Scientist: The binder covers a mostly helical surface, with hydrophobic side chains among polar and charged ones, on the RNase III domain of ribonuclease 3 from Wigglesworthia glossinidia brevipalpis.

The target sequence is FNKLQKKMGYLFHNNIILKQALTHRSFSSKNNERLEFLGDSILNYIISDALYNNFTNIPEGKLSQMRSYLVRGNTLAEIAREFCLGDYLILGIGEVKTGGKNRDSILSNAMEAIIGGIFLDSN

The starting minibinder, 85 residues long, is SFTAALKRYQKVENKRPLTKANKYIANKSINSGIRRAGREFLRTGDPDVEEFIFELFLIKAGLNDGTVEDAQREAEAFMAEVRAQ

Predicted starting complex, target first:
Amino acid sequence: FNKLQKKMGYLFHNNIILKQALTHRSFSSKNNERLEFLGDSILNYIISDALYNNFTNIPEGKLSQMRSYLVRGNTLAEIAREFCLGDYLILGIGEVKTGGKNRDSILSNAMEAIIGGIFLDSN
Amino acid sequence: SFTAALKRYQKVENKRPLTKANKYIANKSINSGIRRAGREFLRTGDPDVEEFIFELFLIKAGLNDGTVEDAQREAEAFMAEVRAQ
Repeated sequence: FNKLQKKMGYLFHNNIILKQALTHRSFSSKNNERLEFLGDSILNYIISDALYNNFTNIPEGKLSQMRSYLVRGNTLAEIAREFCLGDYLILGIGEVKTGGKNRDSILSNAMEAIIGGIFLDSN
Repeated sequence: SFTAALKRYQKVENKRPLTKANKYIANKSINSGIRRAGREFLRTGDPDVEEFIFELFLIKAGLNDGTVEDAQREAEAFMAEVRAQ
């Protein structure tokens, strides 16, 4: 995990949170889905805050379009691949056999779960 | 144009704290968006897409405490690179 944490620029105080963020539902009922839910909100907040504070004279519809563009799933999957995140995913055997570590949806969801994990761990 | 994008830009000094990691991830999201918008501009030549690219560089500068001049320079260099492809 140390190599991944260096790439992300964050060292977890509680590595259990990082391990859970990397755990797909195919492997365990204790998996990343709740962290993903939290991380989705956190990422949207970060981007919304940047947009709001840098574009004070544009309408909400435009702000929403820009946010959607920046946080959509293929963007997150690209970021996940830059971290080599697939090498750290904890997948069930069936998911491993079907190439789950390279699937955009799995990578995107894990990236959001990591964001949620960083939020919880960083107080 | 960059001037049109700049008309909508006004950085507010009231900053909320971000972890370095979450700021870094936000920067990667913006950079990925810039690259994707560059590919869209190559395909379409749409001046609205070029204006959107300039807006993305302004957000990036705002997030990283850069200047409008930095954003303009980087955006123009990026567009020159896109047009050369």

How should I read the comparisons?

Colleague: Every structure and binding effect here is a computational prediction, not a measurement. Each design carries substitutions in the binder and is compared with the parent sequence, the best one so far.

Scientist: What does Q10L do, in the loop after helix 1?

Colleague: It ranks worse. Q10 hydrogen-bonds to target T56 and pairs backbone to backbone with target N54. Leucine has no polar side-chain group, which may matter, but this design cannot be placed reliably on the target.

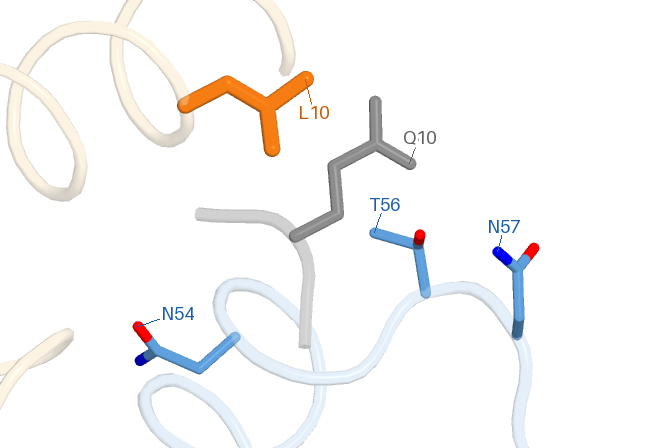
Q10L is overlaid on the parent's pose, with the old side chain gray, the new one orange and target N54, T56 and N57 blue. Throughout, dashed lines are the polar contacts of just the one model drawn; a bond that most other predictions lack is treated as absent in the text.

Scientist: And I30R + E55K, in helices 2 and 3?

Colleague: A large predicted loss, with no dependable pose. I30 rests against target L70, while E55 contacts target F55 and M66 and forms a salt bridge with K62. A charge beside leucine and a lysine facing lysine could both hurt, but their effects aren't separated.

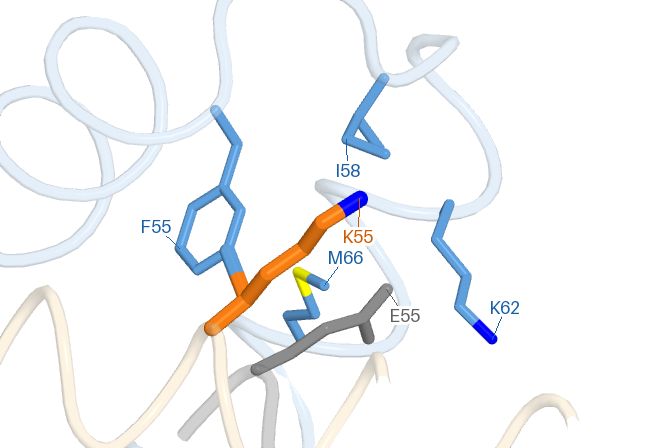
E55K is shown with target F55, I58, K62 and M66.

Scientist: How does G33W fare in helix 2?

Colleague: It is predicted to be damaging. The glycine backbone hydrogen-bonds to target Y69, an approach that probably leaves little room for tryptophan. The new arrangement is uncertain.

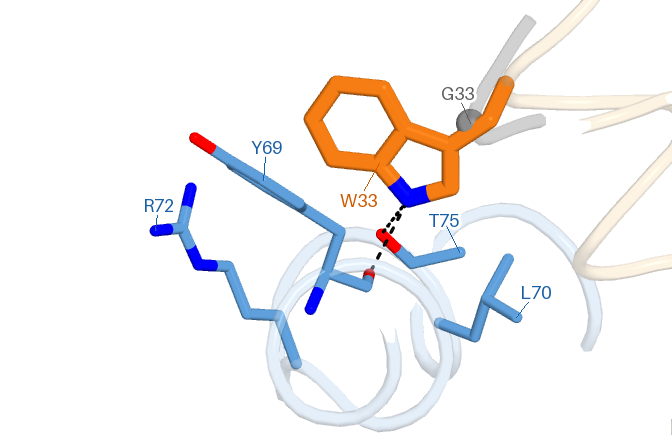
G33W is shown with target Y69, L70, R72 and T75.

Scientist: What about A26L, in the same helix?

Colleague: That ranks worse. Alanine only grazes target I46 and I47. Leucine would match their chemistry but may be too bulky, though there is no trustworthy pose to check.

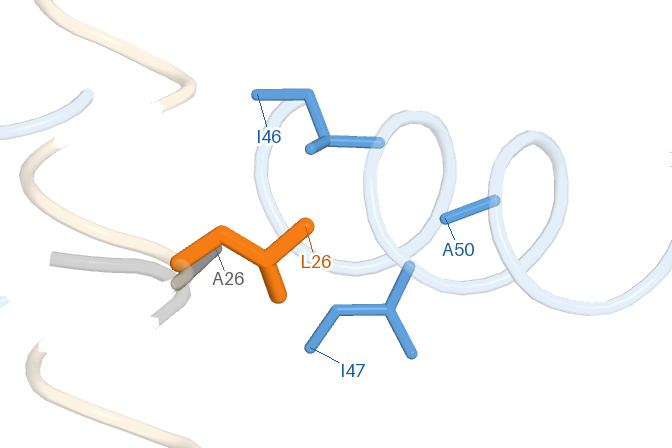
A26L appears beside target I46, I47 and A50.

Scientist: Back in the loop, what does Q10F do?

Colleague: It brings a predicted loss and leaves the binder's placement unclear. With both leucine and phenylalanine ranking below glutamine, I infer that the site beside target N54 and T56 prefers a polar partner.

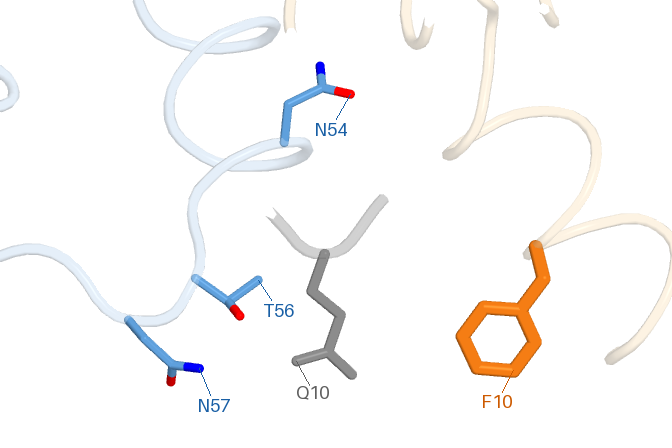
Q10F is overlaid on the parent's pose near target N54, T56 and N57.

Scientist: And Q10L + A21V?

Colleague: The pair ranks worse, again without a reliable pose. A21, in helix 2, nestles against target Y10 and I118. Valine might crowd them, but Q10L is already a predicted loss alone, so I can't blame A21V.

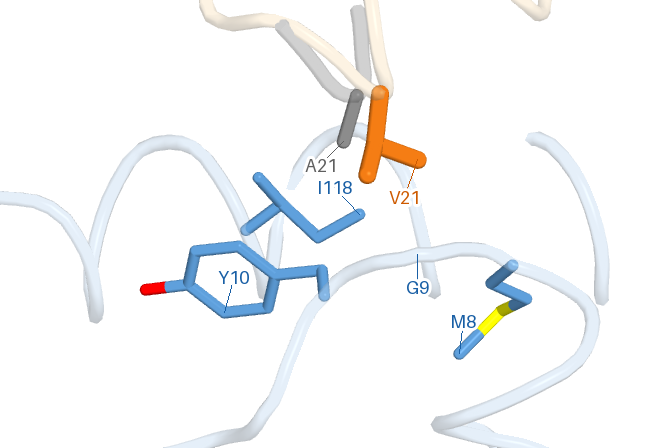
A21V is shown with target M8, G9, Y10 and I118.

Scientist: What happens with V12R, in the loop?

Colleague: It is predicted to be tolerated. Valine lies against target N53 and shares a backbone hydrogen bond with it, whereas arginine finds no lasting partner. Those contacts seem dispensable, and the parent sequence stays.

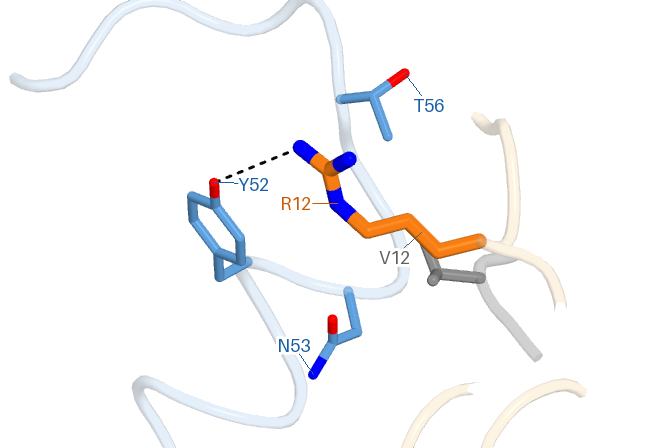
V12R appears with target Y52, N53 and T56.

Scientist: How about K11Q + Y24S?

Colleague: The ranking hardly moves. Loop residue K11 brushes target N53 and N54, and Y24 in helix 2 leans on target M8 and F83. Neither replacement holds a contact, suggesting that even this aromatic packing is optional. Neither is carried forward.

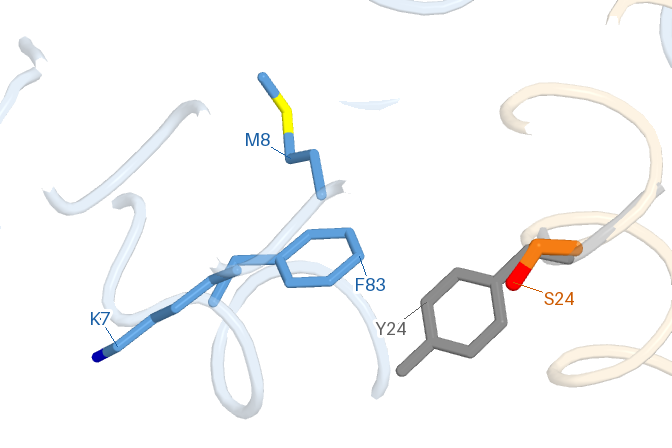
Y24S is shown with target K7, M8 and F83.

Scientist: What does Y9R do, just after helix 1?

Colleague: It is predicted to be advantageous, and this design becomes the parent sequence. Tyrosine sits against target N54 and F55, while arginine has no persistent contact. Elsewhere, binder I25 gains contact with target F83, but the contacts don't clearly explain the gain.

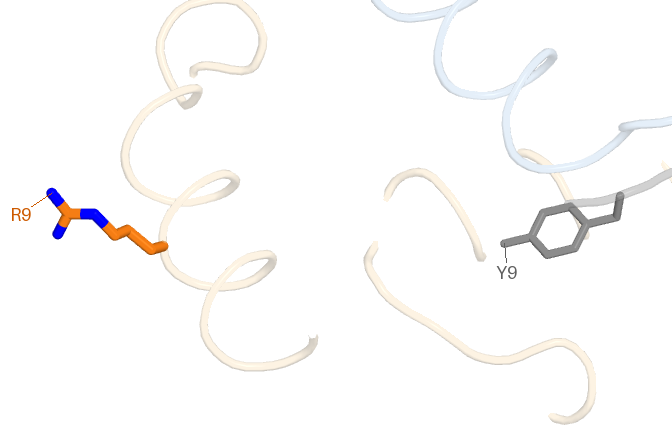
Y9R is shown with the old binder overlaid on the new pose, and no target residue near enough to draw.

Scientist: And A37V + F52M, in helices 2 and 3?

Colleague: They rank far worse. The A37 backbone hydrogen bond to target Y69 gives way to valine packing. Methionine keeps F52's target partners, M66 and Y69, and adds Q65. Farther off, binder A21 leaves target Y10 and I118, and binder N22 loses its hydrogen bond to the target I115 backbone. Helix 2 may sit less well, through either substitution or both.

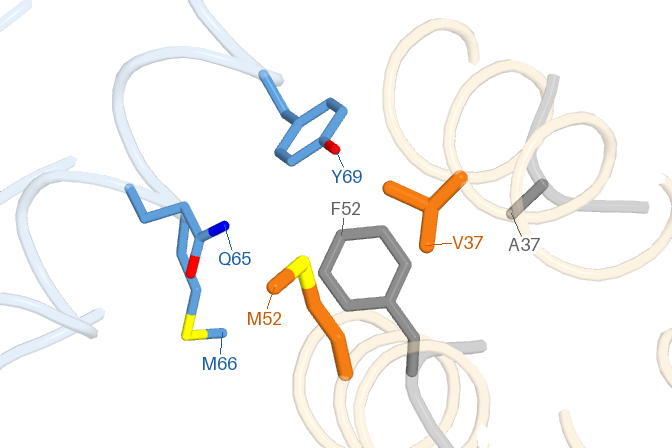
A37V + F52M is shown with target Q65, M66 and Y69.

Scientist: What about R35E + E55A, in those same helices?

Colleague: They are predicted to be tolerated, leaving the parent sequence unchanged. Position 35 loses its salt bridges to target E78 and E82. Position 55 loses its bridge to target K62, though alanine still touches target F55. These charge pairs may contribute little overall, perhaps because water competes for them.

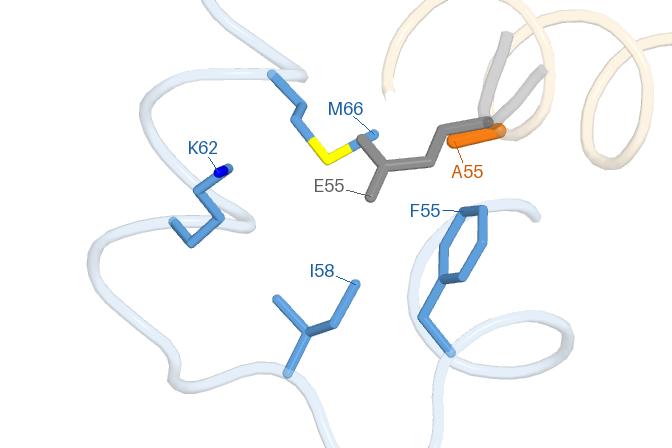
E55A appears with target F55, I58, K62 and M66.

Scientist: How does R36M fare in helix 2?

Colleague: It ranks worse. Arginine hydrogen-bonds to target T75 and the Y69 backbone, despite the nearby positive charge of target R72. Methionine only rests against Y69 and T75. Binder R39 gains a salt bridge to target E78, but binder I30 loses target L70. In this parent sequence, the hydrogen bonds seem worth the repulsion.

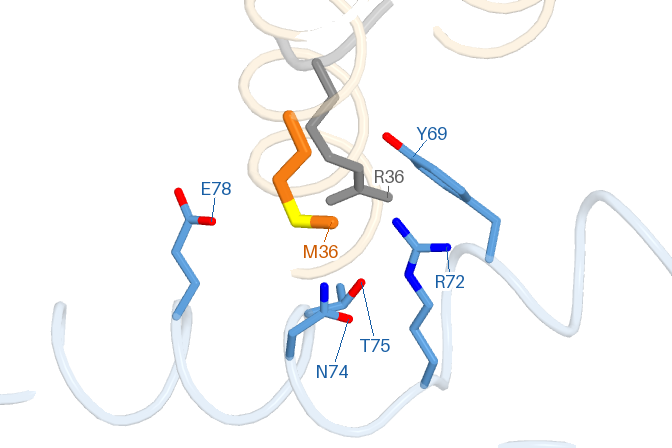
R36M is shown with target Y69, R72, T75 and E78.

Scientist: And I30V + A37L, both in helix 2?

Colleague: A predicted loss. I30 contacts target I47 and L70, whereas the shorter valine scarcely reaches L70. Leucine lies against target Y69, but the backbone hydrogen bonds from binder positions 33 and 37 to that tyrosine disappear. Either thinner packing or added bulk could be responsible.

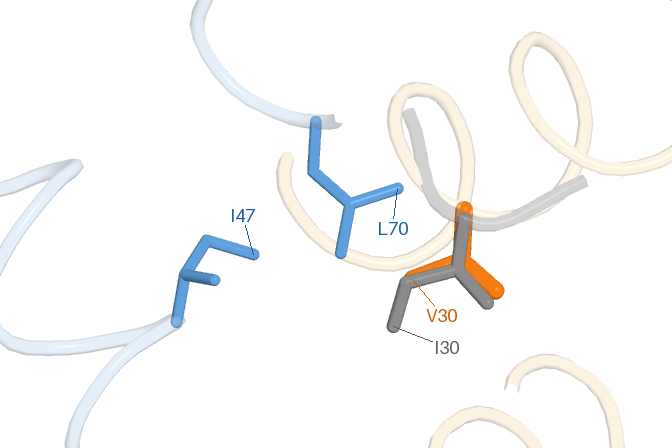
I30V appears beside target I47 and L70.

Scientist: What does R36G do?

Colleague: It is predicted to be damaging. Glycine gives up arginine's hydrogen bonds and only skims target Y69. Binder N22 also loses target I115, and binder A26 loses target I46. Glycine's flexibility may additionally loosen the helix.

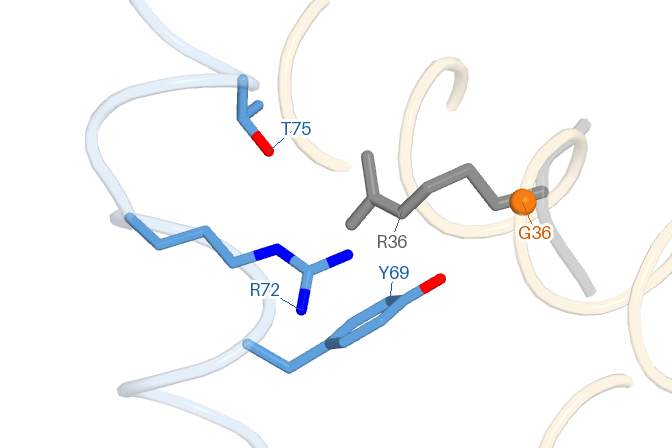
R36G is shown with target Y69, R72 and T75.

Scientist: What about S29F, midway along helix 2?

Colleague: A large predicted gain, giving a new parent sequence. Serine hydrogen-bonds to the backbone of target L70, whereas phenylalanine reaches target L43, I47, V71, T75, L76 and I79. Filling that largely hydrophobic pocket probably outweighs the lost bond. The binder also shifts: its R8 meets target I58, and its R9 hydrogen-bonds to target N54 and touches F55. Meanwhile, binder A21 and N22 release target I118 and I115, respectively.

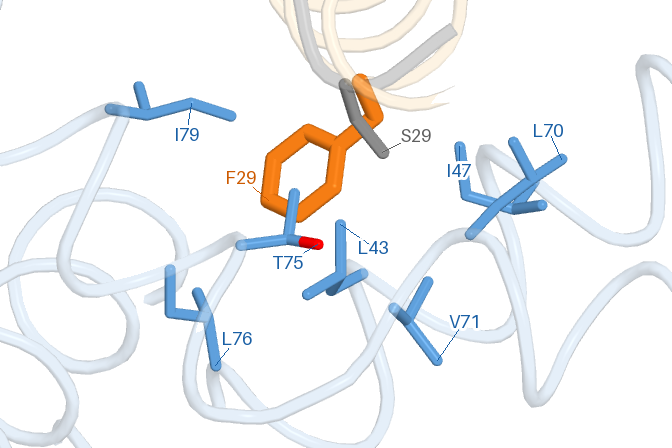
S29F is shown among target L43, I47, V71, T75, L76 and I79.

Scientist: How does R36M fare in this parent sequence?

Colleague: It ranks about level and isn't kept. Methionine again trades hydrogen bonds for packing against target Y69 and T75, and binder R39 again pairs with target E78. Binder S32 also gains target I79. Perhaps F29 anchors the helix enough to make arginine's bonds less important.

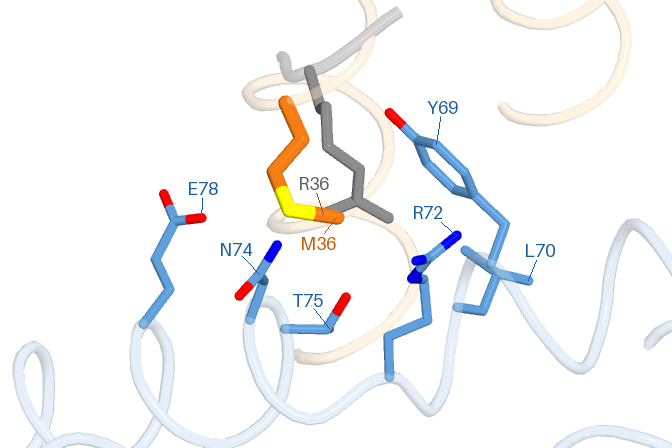
R36M appears with target Y69, R72, T75 and E78.

Scientist: And R16W + I59Y, in the loop and helix 3?

Colleague: They are predicted to be severely damaging. R16 hardly reaches target Y45, while tryptophan engages target I42, I118 and F119. Tyrosine keeps I59's target partners, A50 and F55, and adds L51 and L70. The binder shifts, with its G33 regaining the hydrogen bond to target Y69, but its R8 and R9 losing target I58, N54 and F55. Either ring might gain local contacts at the expense of the overall fit.

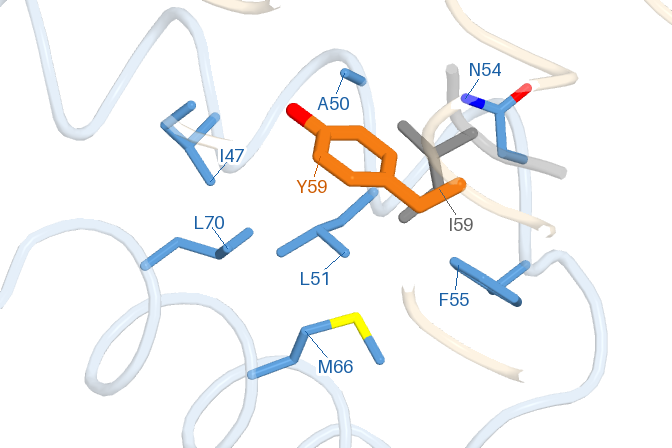
I59Y is shown with target A50, L51, F55 and L70.

Scientist: What does I59W do alone?

Colleague: It ranks far worse. Beyond target A50 and F55, tryptophan reaches I47, L51, N54 and L70 and hydrogen-bonds to the A50 backbone. However, binder Q10 loses its hydrogen bonds to target N54 and T56. The large ring probably pries that loop away.

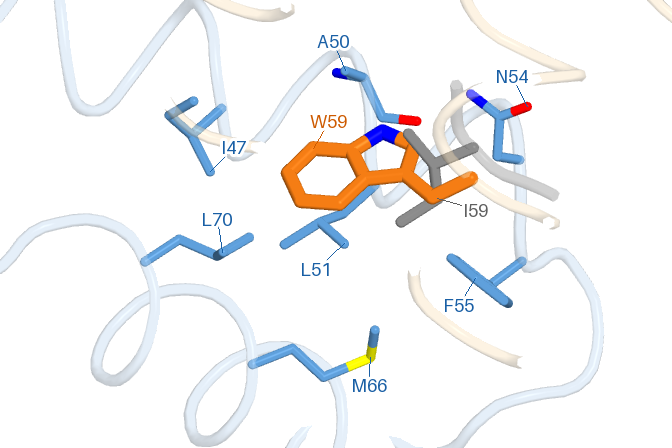
I59W appears among target I47, A50, L51, N54, F55 and L70.

Scientist: How about R9Y + I59L?

Colleague: The pair ranks better and is carried forward. The restored tyrosine lies against target N54 and F55, giving up arginine's hydrogen bond to N54. Leucine keeps target A50 and F55 and adds L51 and N54. Elsewhere, binder F29 loses target I47, and binder E55 loses target M66. Leucine may improve the fit without a ring's bulk, but neither substitution is isolated in this parent sequence.

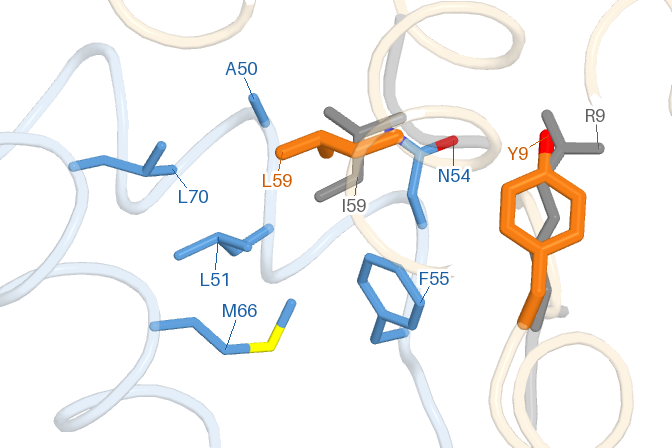
R9Y + I59L is shown with target A50, L51, N54 and F55.

Scientist: Which design ranks best overall?

Colleague: That one, which ranks far better than the start and differs from it by S29F + I59L.

Its sequence is SFTAALKRYQKVENKRPLTKANKYIANKFINSGIRRAGREFLRTGDPDVEEFIFELFLLKAGLNDGTVEDAQREAEAFMAEVRAQ

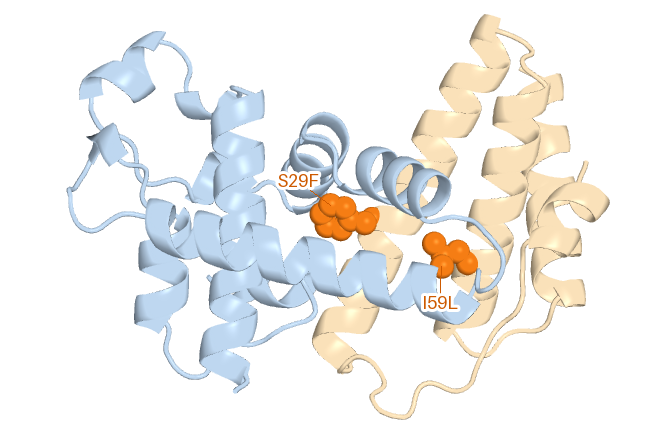
The whole final complex shows the target in pale blue, the binder in pale orange and the S29F and I59L side chains as orange spheres.

Scientist: So what does this target want from a binder?

Colleague: The predictions chiefly favor a large hydrophobic side chain, phenylalanine, at binder position 29, facing target L43, V71, L76 and I79. They favor a medium aliphatic residue at binder position 59, with leucine ranking best in company with Y9, and polar glutamine at 10, beside target N54 and T56.

They also favor keeping binder A26 and G33 small. Retaining I30, A37 and F52 around target M66, Y69 and L70 looks sensible, though that rests on paired substitutions. Binder R36 matters less once F29 is present, and the contacts of V12 and Y24 and the salt bridges of R35 and E55 appear dispensable in the designs that remove them.

The predictions argue against hydrophobic residues at binder position 10, bulky rings at 59, and positive charges at 30 and 55 together. Extra contacts at one position need weighing against whatever they displace elsewhere.